Biochemist: How does a small helical binder hold a site that mixes charged side chains, hydrophobic patches and a strand with exposed backbone? The target is a DUF4276 family protein from Archangiaceae.

Its sequence is: MGSRRVRVVVLCEGMADYRFAYRCLRQCGWREDQITANISRSGRGSAYDHVLDAYPAEVHANRKGMGQRDLLVVIDADTQPEGGRERQLAERLRVAGESARGRKERISLWVPRRQMETWVRFLKHGKADEQTDYKRIHAVRDEDRQPAAQKFARMLATRQPMPHGVVRSMRKAVDEFERIRAAPAGQSPVRRKRKGPRS

The starting minibinder, 84 residues long, is: SELNRQQIELIRAIDRLHERIENADRDGKLSRRDARDLDAELVRILNNLSRGKQDHSDRAPRKFRQLLRDFQDLVREFERLVNR

Predicted starting complex, target first:
Amino acid sequence: MGSRRVRVVVLCEGMADYRFAYRCLRQCGWREDQITANISRSGRGSAYDHVLDAYPAEVHANRKGMGQRDLLVVIDADTQPEGGRERQLAERLRVAGESARGRKERISLWVPRRQMETWVRFLKHGKADEQTDYKRIHAVRDEDRQPAAQKFARMLATRQPMPHGVVRSMRKAVDEFERIRAAPAGQSPVRRKRKGPRS
Amino acid sequence: SELNRQQIELIRAIDRLHERIENADRDGKLSRRDARDLDAELVRILNNLSRGKQDHSDRAPRKFRQLLRDFQDLVREFERLVNR
């Protein structure tokens, strides 16, 4: 536990994505009052477009928070080429006039391929592939999601080697999570400057 | 605070209703359209509840009570649809 977590916004395509991320964040030490939802609503255009459209504003808000806010983005890769969603997100930033995501910026991108169900499948069975549409074939039951999130949270919290056969999108997500895994750097330097009496 | 505790309890209730909607859709007890409409309202409530945690004004308890009523209405609508 030992960390002073900051509020995290979860920008995602749907309730199932949010619930998965929420459970992971809870197990990693975020309090319930520190997790904020920004979920695409059904029937308001495609769910991934909401994530893409909202991303620049969430990045801007995160930057105004000056290290006191985290952003976790969850967007299914679906049939996009490798890196496709990341490039779409980056393009939306560029068009909005925001600078590119910094290398150490506290913005984590989770891009499950083809969707989150792939990760749940892997976490339950120890294997999955990134070409099968596990959502379309109903391969994942709702009761599988919480135990899977608990397992993934343990992967996020530790620096242990990844399980054999871990799918690439999960490996990338664990790497991405390092951006927000540790509590933010200490607050204002004003505390440090007020300690110096004159000699 | 009492409001913060109630907000957390509502978040947990939202999670449970989502599960019920998913199960009913999978089991054929809801049309695909009805499940989508219920989900959209549930998402609206959750998004607004999440934003409301930042609201420290005197209006915050009233805004919460409205979201709670909206949720209770949604539960009744869900039950009506699955029992027709």
């Amino acid at each position: 536990m030992g960390s002073r977590r900051v509020r995290v916004v979860v920008l995602c395509e749907g309730m199932a994505d949010y619930r998965f991320a929420y459970r992971c964040l809870r197990q990693c030490g975020w309090r319930e009052d520190q997790i904020t939802a920004n979920i695409s609503r059904s029937g308001r255009g495609s769910a991934y477009d909401h994530v893409l459209d909202a991303y620049p504003a969430e990045v801007h808000a995160n930057r105004k928070g000056m290290g006191q806010r985290d952003l976790l983005v969850v967007i299914d890769a679906d049939t996009q080429p490798e890196g496709g969603r990341e490039r779409q997100l980056a393009e939306r930033l560029r068009v909005a006039g925001e600078s590119a995501r910094g290398r150490k910026e506290r913005i984590s991108l989770w891009v499950p391929r083809r969707q989150m169900e792939t990760w749940v499948r892997f976490l339950k069975h120890g294997k999955a592939d990134e070409q099968t549409d596990y959502k379309r074939i109903h391969a994942v039951r709702d009761e599988d999601r919480q135990p899977a999130a608990q397992k993934f949270a343990r992967m996020l919290a530790t620096r242990q080697p990844m399980p054999h056969g871990v799918v690439r999108s999960m490996r990338k997500a664990v790497d991405e999570f390092e951006r927000i895994r540790a509590a933010p750097a200490g607050q204002s330097p004003v505390r440090r400057k007020r300690k110096g009496p004159r000699s | 605070s009492e409001l913060n505790r109630q907000q957390i309890e509502l978040i947990r209730a939202i999670d449970r209703l989502h599960e019920r909607i998913e199960n009913a859709d999978r089991d054929g007890k809801l049309s695909r359209r009805d499940a989508r409409d219920l989900d959209a309202e549930l998402v609206r409530i959750l998004n607004n509840l999440s934003r409301g945690k930042q609201d420290h004004s005197d209006r915050a308890p009233r805004k919460f009570r409205q979201l709670l009523r909206d949720f209770q209405d949604l539960v009744r609508e869900f039950e009506r649809l699955v029992n027709r």

Structural biologist: Binder helix 1 lies against the target's helices around Arg19, while helix 2 follows its strand from Ile35 to Ile39. Every structure and outcome here is computed, with no experiment to confirm it. Each mutant is made from the incumbent, the best binder so far, and compared with it.

Biochemist: Binder Arg12 forms a salt bridge with target Glu32, while Glu41 on helix 2 has no lasting contact. Would Arg12Glu with Glu41Val strengthen the grip?

Structural biologist: No, the predicted grip is far weaker. Neither new residue keeps hold of the target. Replacing the bridge with two like charges is the likely cause, though the valine may contribute.

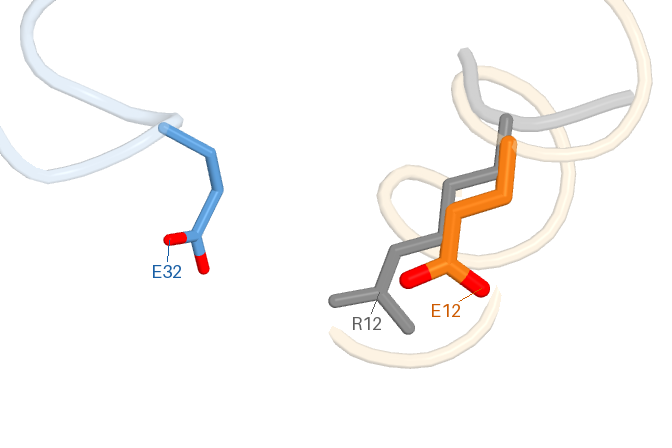
Arg12Glu beside target Glu32, with the old side chain gray, the new one orange and the target blue. Each close-up shows one of several predicted models, with close polar atoms joined by dashes; the text counts only contacts that most of the models share.

Biochemist: Binder His18 rests on target Met15 and hydrogen-bonds to Arg19. Binder Ser50 lies against target Thr36 and Ala37, bonding to the latter's backbone. What is your estimate for His18Arg with Ser50Val?

Structural biologist: Binding weakens greatly, by this estimate. The mutant cannot be placed reliably, so its contacts are unknown. Valine lacks serine's hydroxyl and arginine may fit poorly where the ring sits; either could matter.

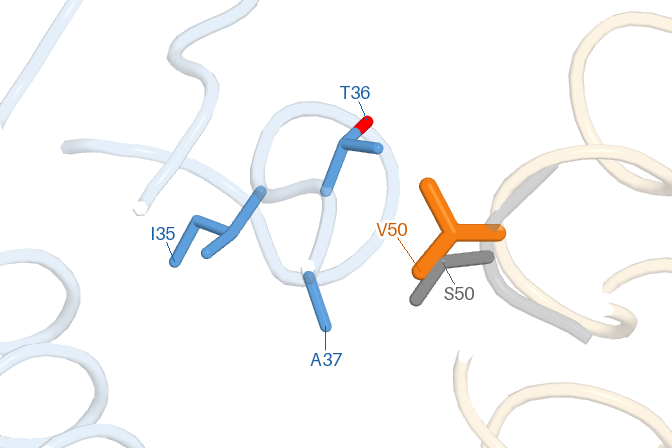
Ser50Val laid onto the incumbent's pose, near target Ile35, Thr36 and Ala37.

Biochemist: Binder Ile8 leans on target Glu32, and binder Arg51 has no regular partner. Following Ile8Lys and Arg51Pro, how does binding compare?

Structural biologist: It is predicted to be worse. The lysine meets target Glu32 and Asp33, and the proline also touches Asp33, but binder Lys53 loses its hydrogen bonds to the target backbone at Glu32 and Ile35. Proline may distort helix 2.

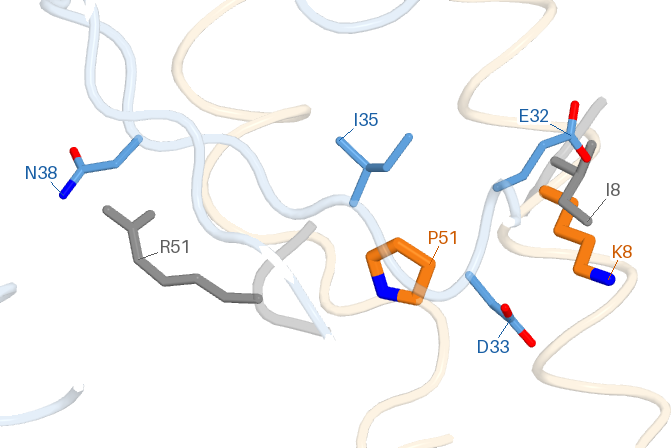
Ile8Lys and Arg51Pro with target Glu32, Asp33, Ile35 and Asn38.

Biochemist: Binder Asp15 forms salt bridges with target Arg19 and Arg23, and binder Asn47 hydrogen-bonds to the backbone of target Ile39. Would Asp15Tyr with Asn47Val tighten the hold?

Structural biologist: No, the modelled hold weakens. The tyrosine lies against target Arg19 and Tyr22, while the valine only grazes Ala37 and Ile39. That packing probably cannot repay the lost bridges and backbone bond.

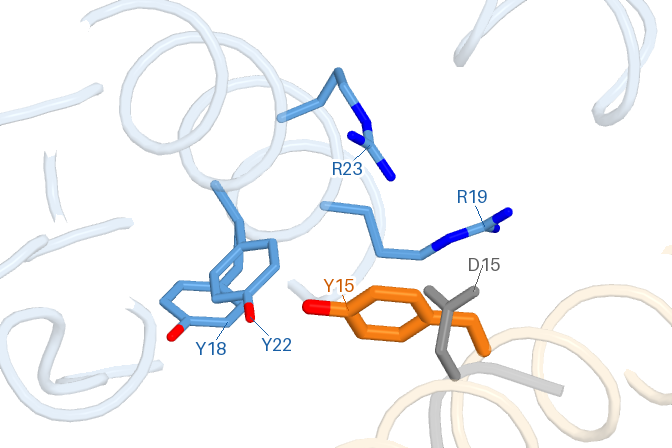
Asp15Tyr among target Tyr18, Arg19, Tyr22 and Arg23.

Biochemist: What do you estimate when Asp15Tyr, at that same bridging aspartate, comes with Leu42His, where the leucine touches target Met15?

Structural biologist: Much weaker binding is expected. The tyrosine now hydrogen-bonds to target Tyr18 and touches Tyr22, and the histidine still meets Met15. The bridges are again missing, and a polar ring may suit methionine less well than leucine does.

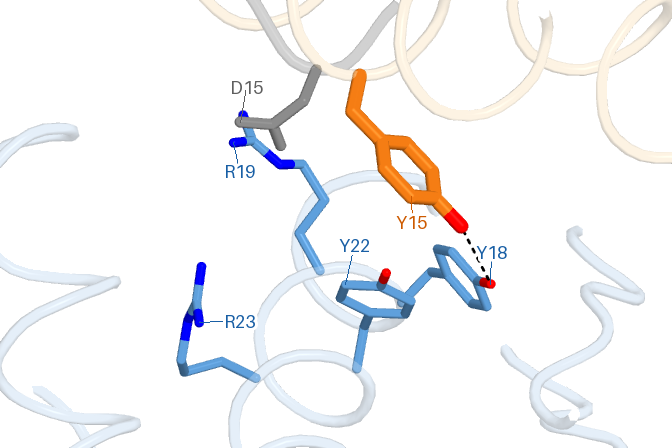
Asp15Tyr in this mutant, with target Tyr18, Arg19, Tyr22 and Arg23.

Biochemist: Leu42Pro and Asn47Phe change the partners of target Met15 and Ile39. How does that mutant compare with the incumbent?

Structural biologist: Its predicted binding is far worse, with no dependable arrangement on the target. Proline could disrupt helix 2, and phenylalanine's side chain cannot hydrogen-bond to the strand.

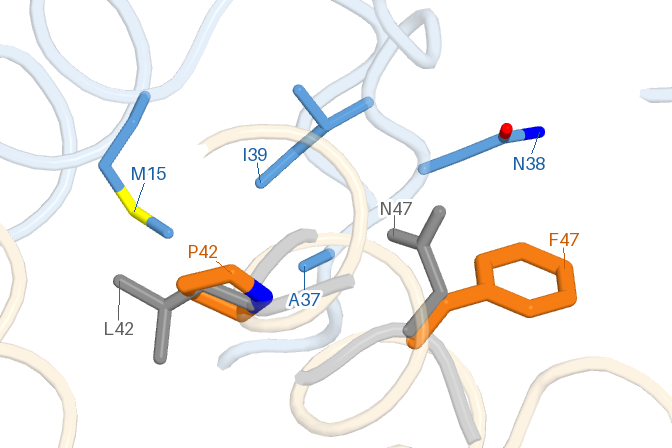
Asn47Phe and Leu42Pro laid onto the incumbent's pose, with target Met15, Ala37, Asn38 and Ile39.

Biochemist: Binder Ile8 contacts target Glu32, and binder Ala40 just brushes target Ser42. Would Ile8Arg with Ala40Arg strengthen the grip?

Structural biologist: No, computed binding stays roughly where it is, and the incumbent remains. The new arginines lie against target Glu32 and Arg41 respectively. Neither forms a salt bridge, which may be why the added charge brings little.

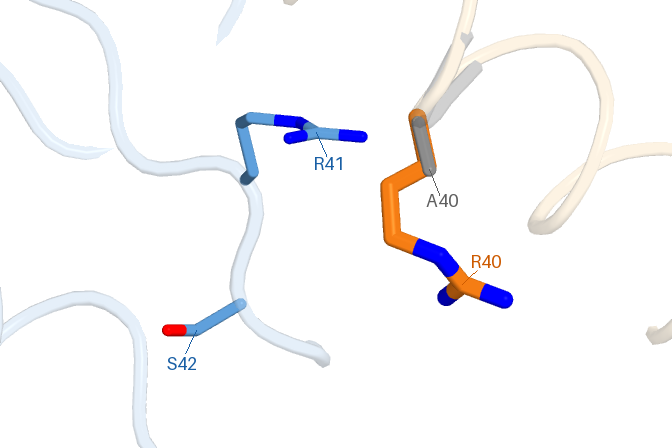
Ala40Arg beside target Arg41 and Ser42.

Biochemist: Could you estimate Ala40Gly with Asn47Tyr, at the light contact with target Ser42 and the backbone bond to target Ile39?

Structural biologist: Binding weakens sharply, by this estimate, and the binder's placement is uncertain. Glycine may loosen the helix, and tyrosine probably cannot reproduce the short amide's bonding geometry.

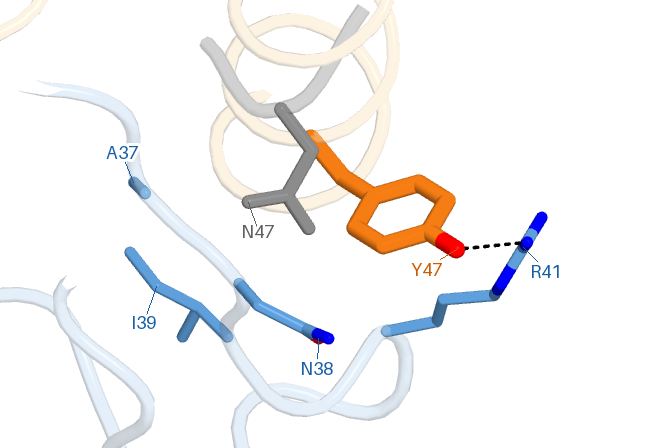
Asn47Tyr with target Ala37, Asn38, Ile39 and Arg41.

Biochemist: Binder Glu41 has no settled partner, whereas binder Ser50 bonds to target Ala37. Following Glu41Tyr and Ser50Asn, how does the binder compare?

Structural biologist: It is predicted to bind far worse. No trustworthy complex emerges, so contacts cannot explain it. Asparagine may fit poorly against the strand despite being polar, but the tyrosine's effect cannot be separated.

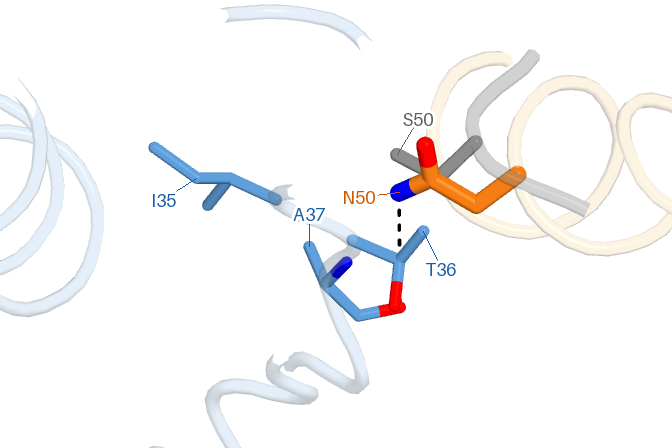
Ser50Asn beside target Ile35, Thr36 and Ala37.

Biochemist: Binder Glu19 sits near the like charge of target Asp142, and binder Asn47 holds target Ile39. Would Glu19Asp with Asn47Gln strengthen binding?

Structural biologist: No, predicted binding weakens. The aspartate remains near Asp142 but gains a salt bridge to target Arg19. The glutamine keeps the backbone bond and also touches target Ala37 and Asn38. These contacts do not explain the decline, though the longer amide might be strained.

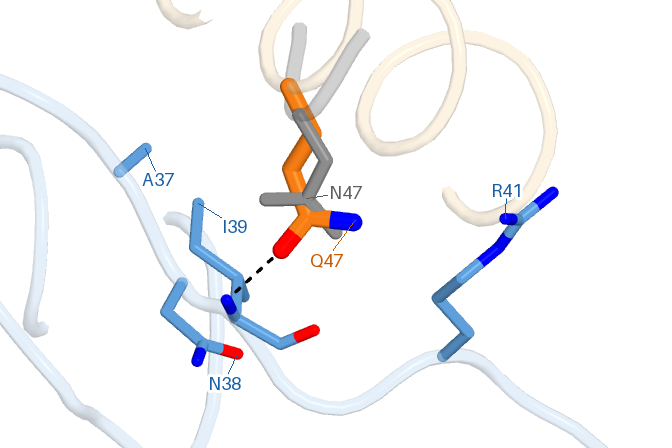
Asn47Gln with target Ala37, Asn38, Ile39 and Arg41.

Biochemist: What is your estimate for Ile14Ala, where the isoleucine skims target Met15, with Asn47Phe at the bond to target Ile39?

Structural biologist: A large loss of binding is expected, and the mutant has no clear docking position. Every mutant with an aromatic at binder position 47 fares this way, suggesting that rings fit badly, although each carries another substitution.

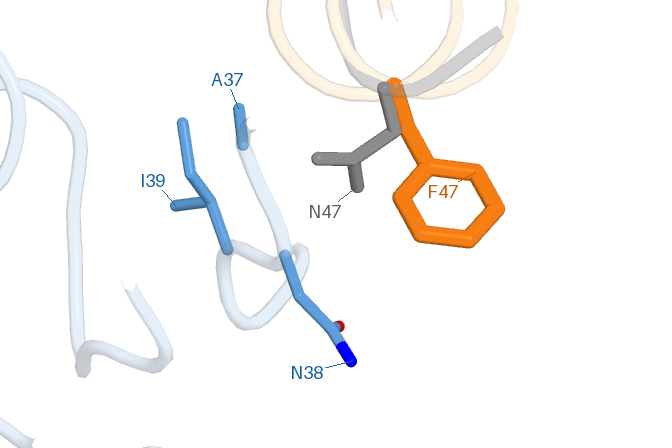
Asn47Phe laid onto the incumbent's pose, near target Ala37, Asn38 and Ile39.

Biochemist: Binder Ile11 and Arg36 make glancing contact with target Tyr22 and Ser42 respectively. How does the mutant with Ile11Phe and Arg36Pro compare?

Structural biologist: Modelled binding is worse. The phenylalanine finds no stable contact, and the proline still only brushes Ser42. Little changes at the interface, so the cost may lie in the binder's own helices.

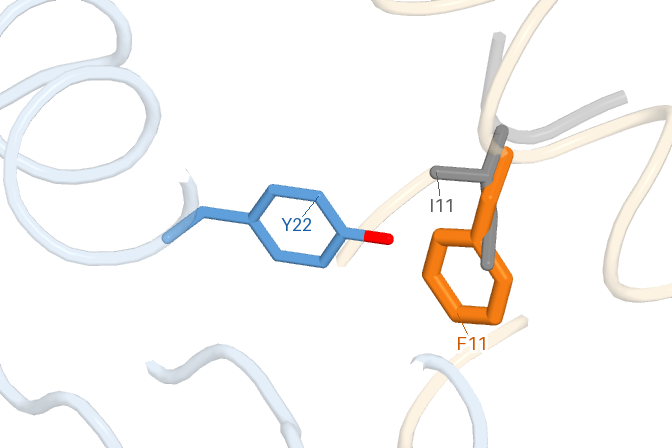
Ile11Phe near target Tyr22.

Biochemist: Binder Val43 nestles among target Met15, Ile39 and Arg41, and binder Ser50 meets target Thr36 and Ala37. Would Val43Ile with Ser50Thr strengthen the grip?

Structural biologist: Yes, the predicted grip is far stronger, and this mutant becomes the incumbent. Isoleucine keeps the same neighbours, while threonine touches Thr36 and retains the Ala37 backbone bond. Binder Glu19 gains a bridge to target Arg19 and binder Asn47 reaches target Asn38, though binder Lys53 loses its backbone bonds. An extra carbon at each site plausibly fills space while preserving the chemistry, but neither substitution can take the credit alone.

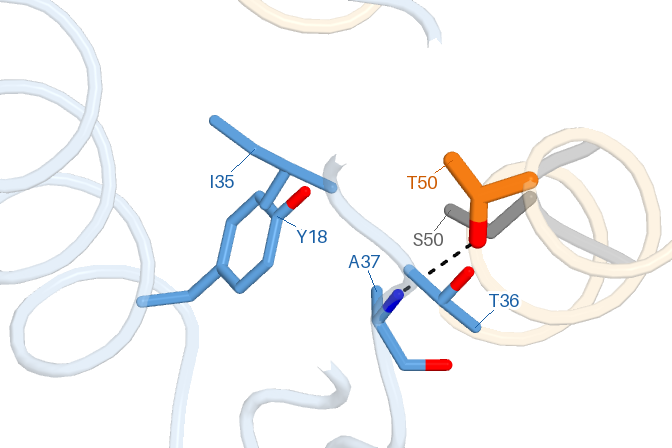
Ser50Thr with target Tyr18, Ile35, Thr36 and Ala37.

Biochemist: Binder Glu19 now bridges to target Arg19, and binder Arg26 grazes target Asp142. What do you estimate for Glu19Thr with Arg26His?

Structural biologist: Binding strengthens, by this estimate, and both are carried forward. The threonine hydrogen-bonds to Arg19, and the histidine settles against target Ala139 and Arg141. Binder Asp15 picks up a backbone hydrogen bond with target Arg19 and a bridge to Arg23, though it nears Asp142, while binder Glu22 escapes that like charge. A mostly neutral histidine may suit the Arg141 loop better than arginine does, but its share is unknown.

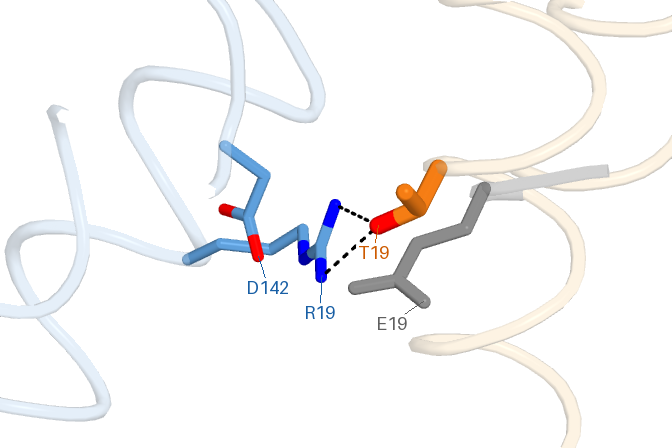
Glu19Thr with target Arg19 and Asp142.

Biochemist: Binder Asn23 scarcely reaches target Arg141, and binder Gly52 has no consistent contact. Following Asn23Asp and Gly52Ala, how does binding compare?

Structural biologist: It is predicted to be comparable, so neither is kept. The aspartate forms a salt bridge with Arg141, while the alanine stays unengaged. Binder Lys53 and Gln54 gain hydrogen bonds to target Glu32 and Arg7. Exposed polar contacts may gain little over contact with water.

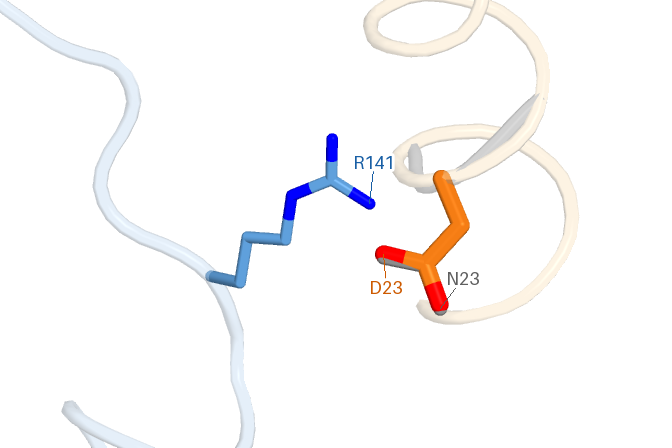
Asn23Asp beside target Arg141.

Biochemist: Binder Thr50 touches target Thr36 and bonds to Ala37, while binder Arg51 skims the strand and target Glu58. Would Thr50His with Arg51Leu tighten the hold?

Structural biologist: No, the computed hold weakens. Histidine keeps the backbone bond, but leucine makes no lasting contact, and binder Asn47 loses its packing against target Asn38 and Ile39. The bulkier ring may shift helix 2, or the arginine's light contacts may matter.

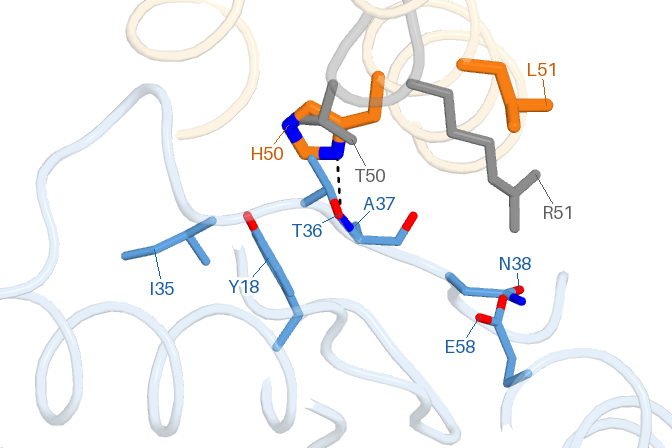
Thr50His and Arg51Leu with target Tyr18, Ile35 through Asn38, and Glu58.

Biochemist: Which design ranks highest overall?

Structural biologist: The one carrying Glu19Thr, Arg26His, Val43Ile and Ser50Thr. It is predicted to bind far better than the start, with a confidently modelled interface.

Its sequence is: SELNRQQIELIRAIDRLHTRIENADHDGKLSRRDARDLDAELIRILNNLTRGKQDHSDRAPRKFRQLLRDFQDLVREFERLVNR

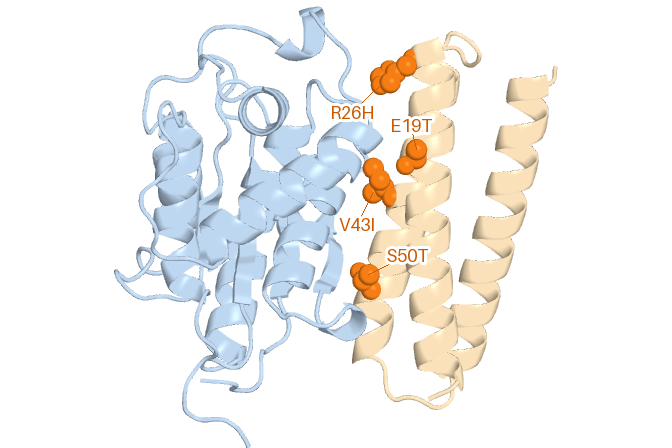
The whole final complex, target pale blue and binder pale orange, with side chains that differ from the start as orange spheres.

Biochemist: What does this target want from a binder?

Structural biologist: Since the substitutions come in pairs, single-position preferences are inferences. On binder helix 2, the predictions favor hydrophobic Ile43 and Leu46 around target Met15, with compact polar Asn47 and Thr50 bonding to the strand's backbone. On helix 1, they favor positive Arg12 opposite target Glu32, negative Asp15 opposite target Arg19 and Arg23, and hydrogen-bonding His18 and Thr19 beside target Arg19. Binder His26 rests on the target's Arg141 loop, while binder Glu22 and Asp27 bridge to target Arg145 and Arg141.

They disfavor giving up the salt bridges at binder positions 12 and 15, placing proline in helix 2, or replacing Asn47, especially with a ring. At position 50, they favor a small side chain with a hydroxyl over valine, asparagine or histidine.